An antibody Fv against a putative quinol monooxygenase from Rheinheimera

A surface that mixes charges, amides and hydrophobic side chains poses a chemical problem: a binder must cover the nonpolar groups while replacing the hydrogen bonds that buried polar groups once made with water. The site on this putative quinol monooxygenase from Rheinheimera is such a surface, built from strands, helices and loops.

Target sequence: MLTLVAEIVAEPGVAKQLKPLLEQLVGLTRKEYGCISYELYQESETHFLMFEEWLDQAALDKHMASVHFAEFNAAATQSNLLQQVKIRYLSRLN

Starting Fv: VH: QVQLVQSGAEVKKPGSSVKVSCKASGYKSTIRNIHWVRQAPGQGLEWIGYIFPGEGKIEYNQNFKDKATITADESTNTAYMELSSLRSEDTAFYFCARRIVALQYWGQGTTVTVSS VL: DIQLTQSPSSLSASVGDRVTMSCKSSQSLRYGGGPSLDLAWYQQKPGKAPKLLIYWASYLQSGVPSRFSGSGSGTDFTLTISSLQPEDIATYYCHQDFDGETFGGGTKLEIK

Modelled complex:
Amino acid sequence: MLTLVAEIVAEPGVAKQLKPLLEQLVGLTRKEYGCISYELYQESETHFLMFEEWLDQAALDKHMASVHFAEFNAAATQSNLLQQVKIRYLSRLN
Amino acid sequence: QVQLVQSGAEVKKPGSSVKVSCKASGYKSTIRNIHWVRQAPGQGLEWIGYIFPGEGKIEYNQNFKDKATITADESTNTAYMELSSLRSEDTAFYFCARRIVALQYWGQGTTVTVSS
Amino acid sequence: DIQLTQSPSSLSASVGDRVTMSCKSSQSLRYGGGPSLDLAWYQQKPGKAPKLLIYWASYLQSGVPSRFSGSGSGTDFTLTISSLQPEDIATYYCHQDFDGETFGGGTKLEIK
């Protein structure tokens, strides 16, 4: 099982455009066979976190090659919505 | 559509300083996570540091802590890197780059030549 | 500090060849048994700024031809060009941001 956190920093003033795109990505991603958890959190107006659990590396690779992930990236890029994305892998201790 | 335009070439004497600028332009583009990278003639890429103004973060490669000072002016969408106490070994191309997931957008480079 | 060692330092191949080049990290770029996502590959042509090819070890940047691919984890990473084209003449760099930021020394690719 793989556990990830995606730290997403939006451009100022565009978080309202980004949030619906992230919510659509959540809905489509949760339908994937190997998706165990896909949970969106908001820390501030511009800071979002995606907590993710995947069955294995093959599931994560398939997600990252998916049409809905590519469509999210295209939409966010076209409108210059993102300042940064940082992905952190977590190892569960308990 | 993000563009980074750097200031022009500089020729400097040893012991002086230089300030290279990196201006962001394009649709809704602002100065954000900007990295600076050095490339000496015929050599590879060397990371200098970054600034992320909205996050209040500045970090340097330890080898450049006493050489480089990175700043930003959000009102002009411009990042700066100042090199102090210039030596001939500081002769290089200097690039700025914007990070989103990696260094996706790069300036055209600024040549700094240090000679007596 | 994490060192990245690229090999070979230079490489010559023919148009249509499959080309591979290596990036080795002095420390594992992963925690535990997980993926290594903090590795990117850049292409630099003479007199030009670098161009991002691959990020998160294996994810292709938008607009980069599908003949480019990245693989690897832990300490060993590979960039592959499945069918070499004339415009692929460049120097290729790997870069890590797992702990600090480091570029590899580069692999210079030439076409016979």

Binder residues are marked VH or VL, and unmarked residues belong to the target. Numbering runs sequentially along each chain and follows no antibody scheme. All structures and outcomes here are computed predictions, untested by experiment.

At the start, VH lies along Q83, Q84 and V85, with a backbone hydrogen bond between VH I100 and V85. VH R32 and VH R98 form salt bridges with E11. VL covers a more hydrophobic region that includes M64, F69, I87 and Y89. Each trial modifies the working design, the best sequence so far, and is compared with it.

Trial 1. Carrying VH R99Q, the binder is predicted to bind far worse than the starting design. This CDR-H3 arginine hydrogen-bonds to Q84 but lies near the like charge of K86. Glutamine would relieve that repulsion, yet the variant cannot be placed on the target with confidence, so its contacts offer no explanation. Arginine stays.

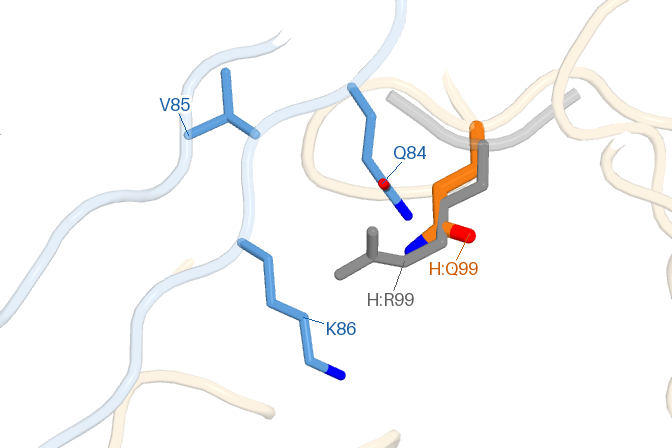
VH R99Q beside Q84, V85 and K86, with the old side chain gray, the new one orange and target residues blue. These views use one predicted model apiece and draw its polar contacts as dashes; the text follows the consensus of the predictions, so the two can differ.

Trial 2. Once VH S29D is in the sequence, affinity is expected to be much lower. The CDR-H1 serine only grazes N80, and the aspartate variant has no reliable binding geometry. An added negative charge in the vicinity of E11 may be unfavorable, but this is conjecture. The substitution is dropped.

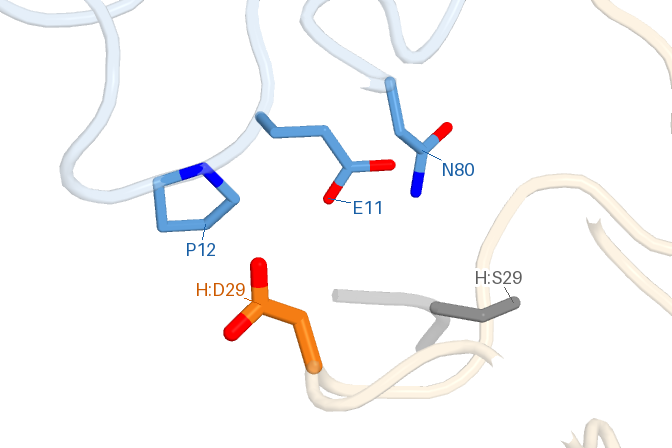
VH S29D, laid onto the earlier design's pose, near E11, P12 and N80.

Trial 3. With VH F52N introduced, predicted affinity rises sharply. In CDR-H2, phenylalanine rests against Q83 and Q84, whereas asparagine hardly reaches them. Elsewhere, VH I100 gains packing with L82, VL Y31 with Y89 and VL P35 with L4, although the bridge from VH R32 to E11 and the bond from VH R99 to Q84 are lost. Removing a bulky ring from a polar patch may let the other loops settle better. VH F52N enters the working design.

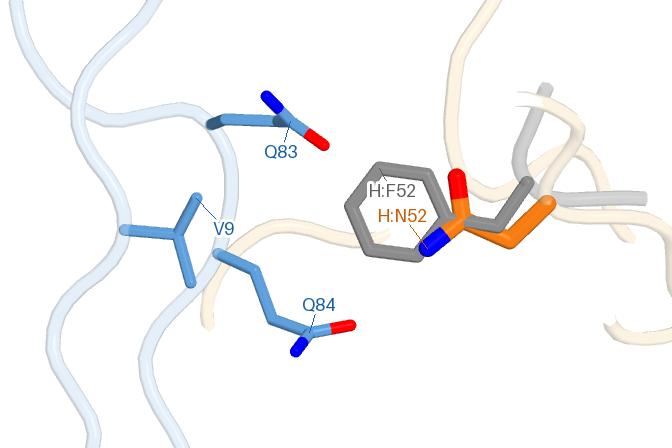
VH F52N with V9, Q83 and Q84.

Trial 4. If VL Y59V is engineered into this binder, the target is predicted to find it a tighter partner. Valine preserves the CDR-L2 tyrosine's packing against the helical residues M64 and F69. It cannot hydrogen-bond to N73, but VL Y55 takes over that role, and VH E55 gains a hydrogen bond to Q84 and a salt bridge with K86. A compact hydrophobic side chain apparently suffices here. VL Y59V is carried forward.

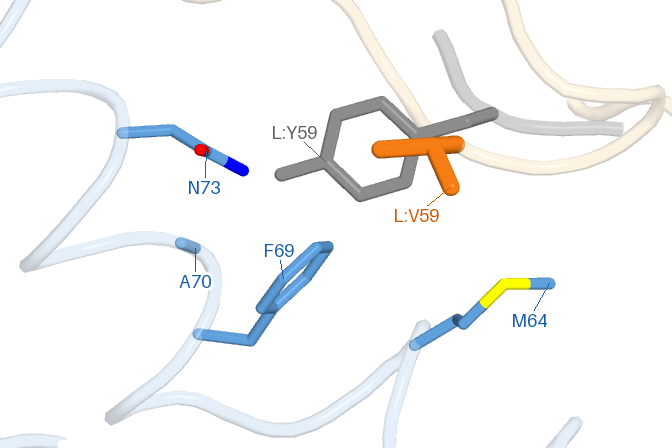
VL Y59V with M64, F69, A70 and N73.

Trial 5. Predicted affinity after VH R32N is essentially unchanged. Like the CDR-H1 arginine it replaces, asparagine lies against Q83, and it adds a hydrogen bond to E11. Meanwhile VH E55 trades Q84 and K86 for H47, and VL V59 leaves F69. The gains and losses may cancel, and the working design keeps arginine.

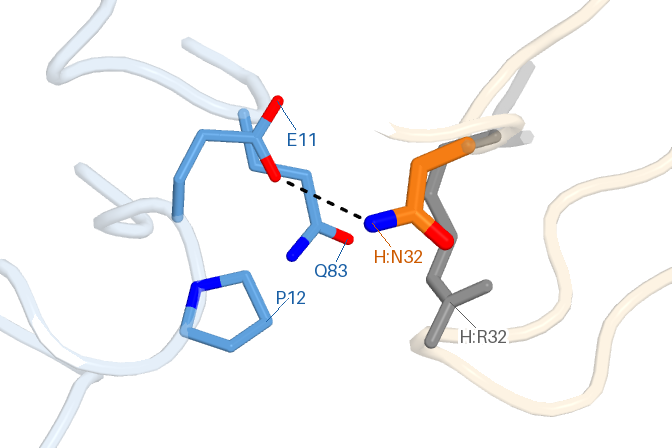
VH R32N near E11, P12 and Q83.

Trial 6. Carrying VL P35M, the binder is modelled as binding far worse than the working design. The CDR-L1 proline nestles against L4, L60 and Y89. Methionine keeps Y89 but exchanges the leucines for polar Q57, and VL L37 loses I87. Proline's compact, rigid ring probably both fits this patch and shapes the loop, which a flexible chain would do poorly. Proline is retained.

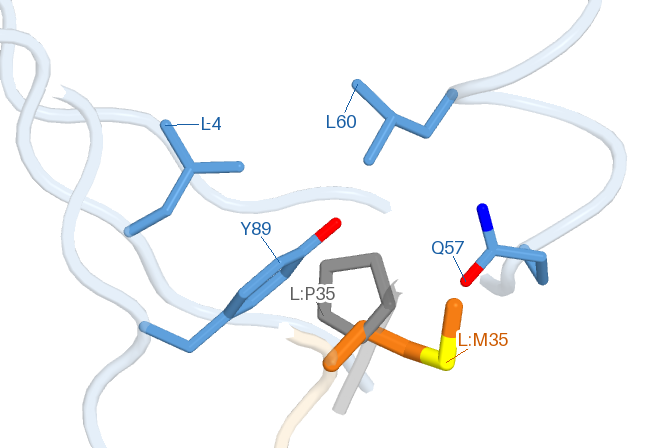
VL P35M with L4, Q57, L60 and Y89.

Trial 7. Once VL Y31F is in the sequence, computed affinity is about the same. Either ring at this CDR-L1 position lies against Y89 and S91, suggesting that the aromatic surface makes the contact and the hydroxyl adds little. Tyrosine stays.

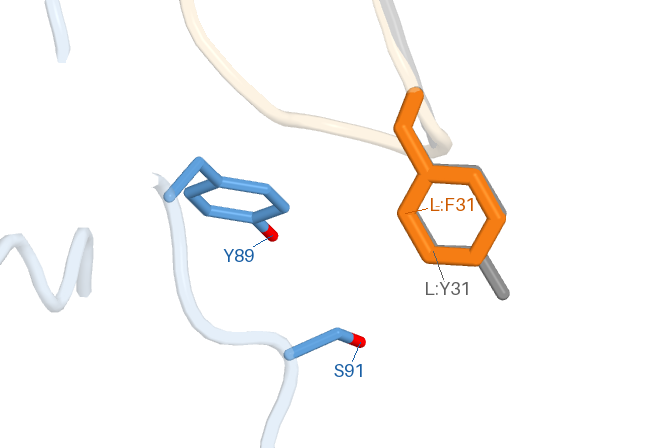
VL Y31F beside Y89 and S91.

Trial 8. With VH I100P introduced, predicted affinity falls. Proline keeps this CDR-H3 position's packing with L82 and Q84, and the backbone hydrogen bond with V85 survives. Contact with Q83 disappears, however, as does the bond from VH R98 to the Q83 backbone. Proline's restricted geometry may distort the loop where it follows the target strand. Isoleucine is kept.

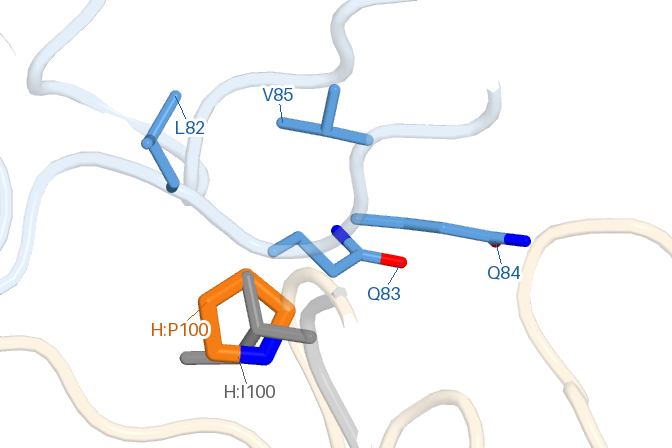
VH I100P along L82, Q83, Q84 and V85.

Trial 9. If VH N33D + VL G34R + VL P35I are engineered in, the binder is expected to be a much looser partner. VH D33 preserves the hydrogen bond to Q84, and VL R34 packs against L2 and Y89, which glycine only brushes. VL I35, however, loses L4 and L60 and scarcely meets Y89, while VL L37 again leaves I87. The resemblance to trial 6 points to the missing proline, though the other substitutions may share the blame. None is kept.

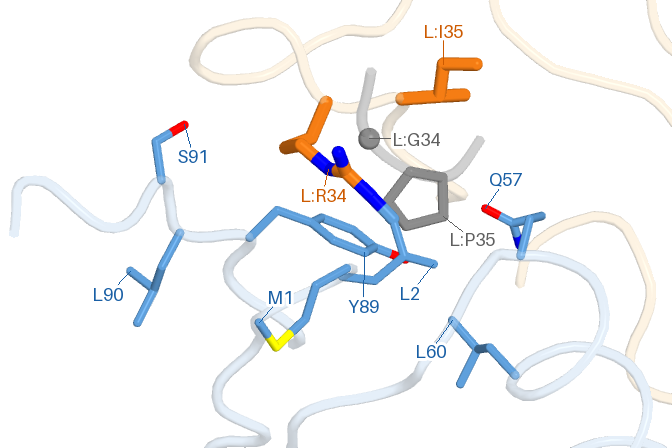
VL G34R + VL P35I with surrounding target residues, including L2, L60 and Y89.

Trial 10. Modelled affinity after VH R98L is greatly reduced. This CDR-H3 arginine forms a salt bridge with E11 and a hydrogen bond to the Q83 backbone. Leucine can supply neither and finds no lasting contact, and CDR-H1 contacts with N80, E11 and P12 are also disturbed. The arginine appears to anchor this polar region, and it remains.

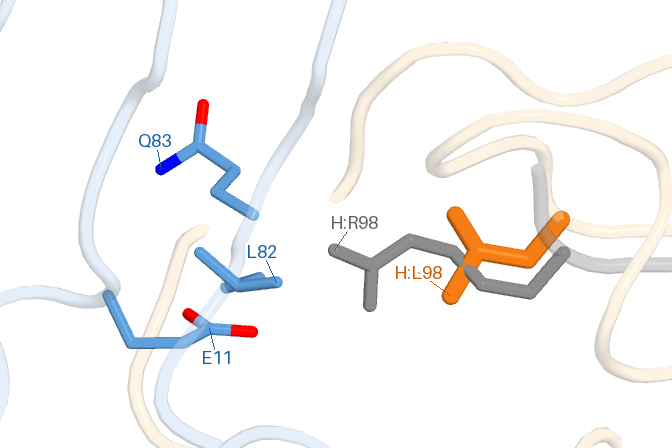
VH R98L near E11, L82 and Q83.

Trial 11. Carrying VH R32K, the binder is predicted to bind much like the working design. Lysine conserves both the positive charge and the packing against Q83. VH E55 loses its links to Q84 and K86 at no evident cost, which suggests that they contribute little. Lysine is not adopted.

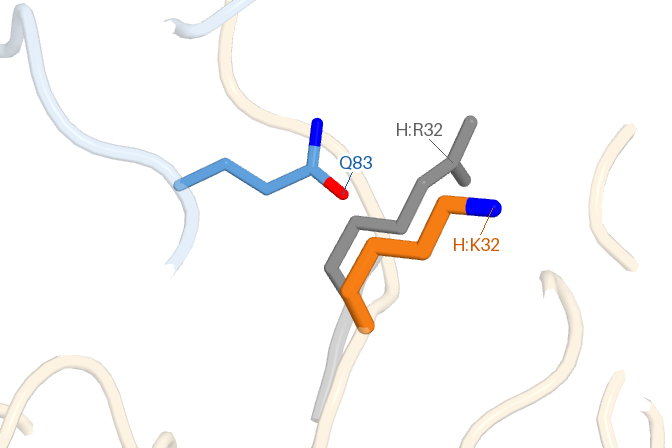
VH R32K beside Q83.

Trial 12. Once VH N52S is in the sequence, expected affinity is lower. Asparagine touches Q84 lightly, while serine has no persistent contact. VH P53 now meets Q84, and VH R98 shifts from the Q83 backbone to N80 and the L82 backbone. These rearrangements do not clearly explain the loss, but the benefit in trial 3 evidently does not extend to every small polar residue. Asparagine stays.

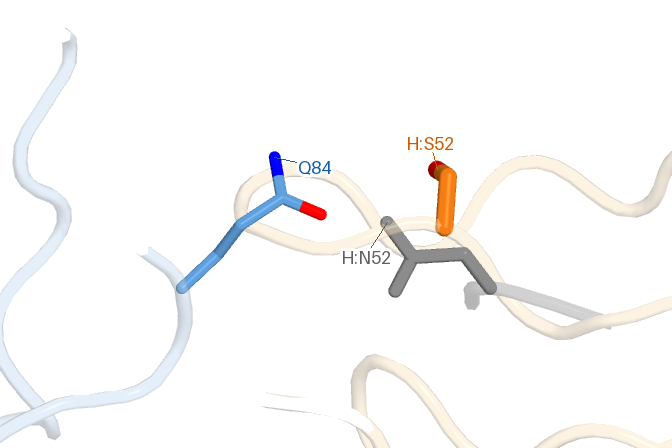
VH N52S beside Q84.

Trial 13. With VH R99G introduced, computed affinity drops. The arginine now only skims Q83 and K86, and glycine still skims Q83, so little direct contact is lost. Nearby, VH N33 moves its hydrogen bond from Q84 to the Q83 backbone. Glycine may make CDR-H3 too flexible between VH R98 and VH I100, which both bond to the target's backbone. It is not kept.

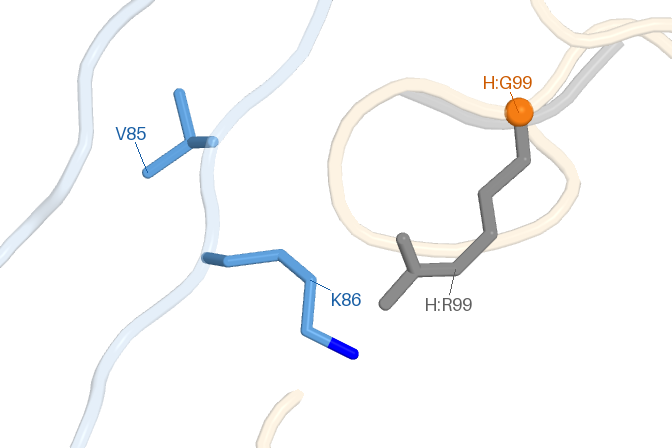
VH R99G near V85 and K86.

Trial 14. If VH R32D is engineered into this binder, the target is predicted to find it a looser partner. Aspartate maintains the packing against Q83 and even adds a hydrogen bond there, but VH R98 loses its hold on the Q83 backbone. Since asparagine and lysine are tolerated, the likely difficulty is a negative charge close to E11. The working design is unchanged.

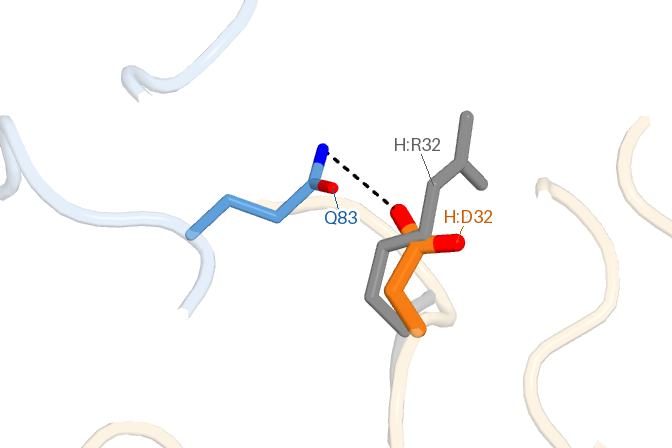
VH R32D beside Q83.

Trial 15. Predicted affinity after VH R98S is much reduced. Serine, like leucine, gives up the E11 salt bridge and the Q83 backbone bond and makes no stable contact in return. Similar losses with polar and hydrophobic replacements suggest that this position needs arginine's reach and charged, hydrogen-bonding tip. Arginine is retained.

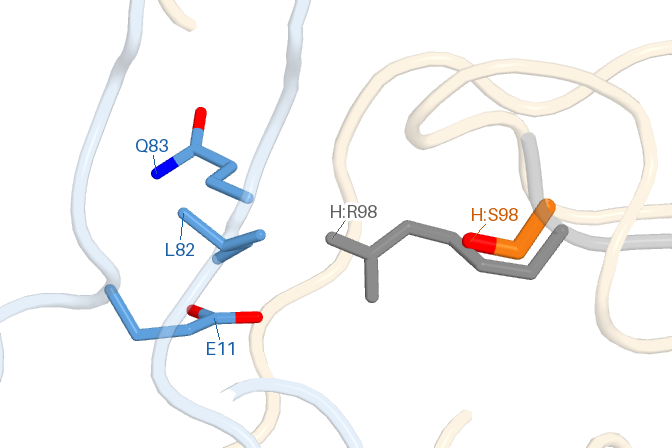
VH R98S near E11, L82 and Q83.

Trial 16. Carrying VH R99Q, the present binder is predicted to bind about as well as the working design. Glutamine keeps the faint contact with Q83 and loses that with K86. The same substitution is very costly in trial 1, where arginine hydrogen-bonds to Q84. That bond disappears with VH F52N, so the interface may now depend less on this side chain. A substitution's effect can thus change with its background. With nothing gained, arginine stays.

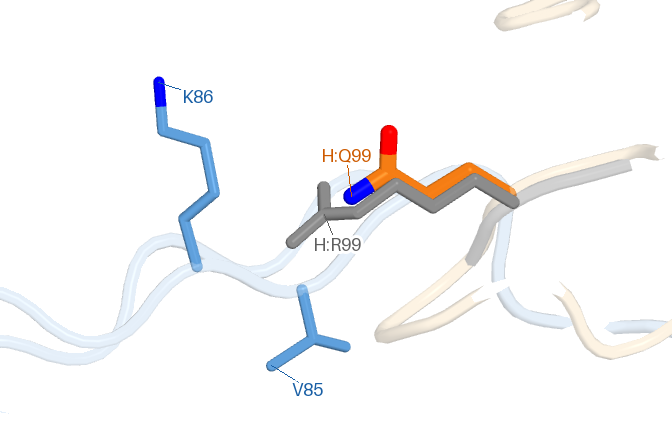
VH R99Q near V85 and K86.

Trial 17. Once VH S29A + VH G54S + VH V101F are in the sequence, affinity is expected to be higher. VH A29 grazes N80 just as serine does. In CDR-H2, VH S54 hydrogen-bonds to Q83, where glycine has no regular contact. In CDR-H3, valine meets only V85, whereas VH F101 spans N73, T77, L82 and V85. VH R32 also regains its salt bridge with E11. Filling the space between helix and strand is a plausible source of the gain, as is the new hydrogen bond, but their effects cannot be separated. All three substitutions are carried forward.

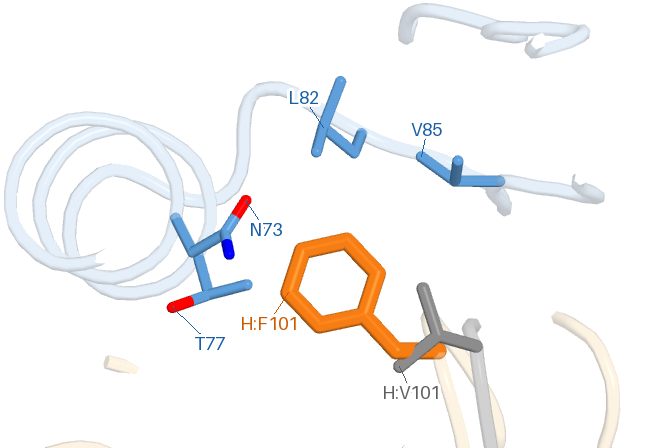
VH V101F among N73, T77, L82 and V85.

Trial 18. With VH R99E + VL G32D + VL L37F introduced, predicted affinity holds steady. VH E99 turns the repulsion with K86 into a salt bridge and hydrogen-bonds to Q84. In CDR-L1, VL D32 makes a bond to S91 that glycine lacks, and VL F37 adds L4 and L60 to leucine's contacts with M64 and I87. Against this, VH N33 and VH E55 lose their bonds to Q84, and VH R98 its bond to the Q83 backbone. These losses, and the cost of stripping water from new charges, may offset the gains. The set is not adopted.

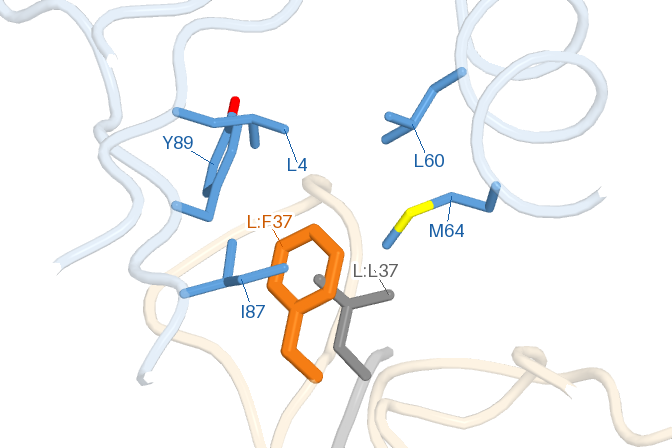
VL L37F among L4, L60, M64, I87 and Y89.

The best design overall comes from trial 17 and carries VH S29A + VH F52N + VH G54S + VH V101F + VL Y59V. Its interface is modelled with confidence, and it is predicted to bind far better than the starting Fv.

Final Fv: VH: QVQLVQSGAEVKKPGSSVKVSCKASGYKATIRNIHWVRQAPGQGLEWIGYINPSEGKIEYNQNFKDKATITADESTNTAYMELSSLRSEDTAFYFCARRIFALQYWGQGTTVTVSS VL: DIQLTQSPSSLSASVGDRVTMSCKSSQSLRYGGGPSLDLAWYQQKPGKAPKLLIYWASVLQSGVPSRFSGSGSGTDFTLTISSLQPEDIATYYCHQDFDGETFGGGTKLEIK

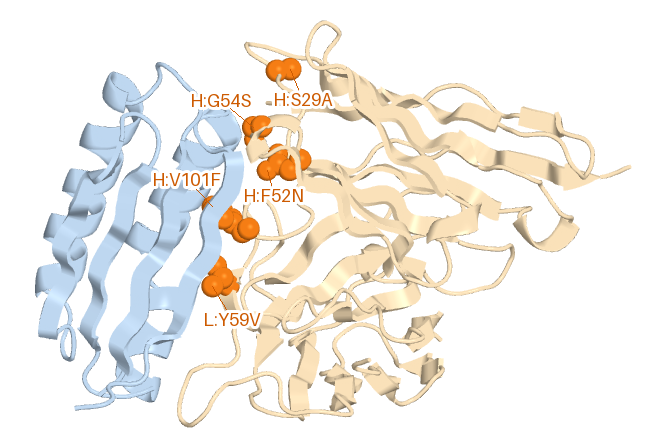
The final complex, with the target pale blue, the binder pale orange and side chains that differ from the start as orange spheres.

On the polar side of this site, the predictions favor a CDR-H3 that grips the target's backbone, with VH R98 bonding to L82 and Q83 and VH I100 pairing with V85. They prefer asparagine at VH 52 to either phenylalanine or serine. An aromatic ring at VH 101 and a hydroxyl at VH 54 are supported as a set with VH A29. VH 32 accepts arginine, lysine or asparagine.

On the hydrophobic side, they favor proline at VL 35 against L4, L60 and Y89, valine at VL 59 against M64 and F69, and either tyrosine or phenylalanine at VL 31. They argue against replacing VH R98 or VL P35, placing aspartate at VH 29 or VH 32, and putting glycine at VH 99 or proline at VH 100. Added contacts alone do not ensure higher predicted affinity, so each should be weighed against what it displaces.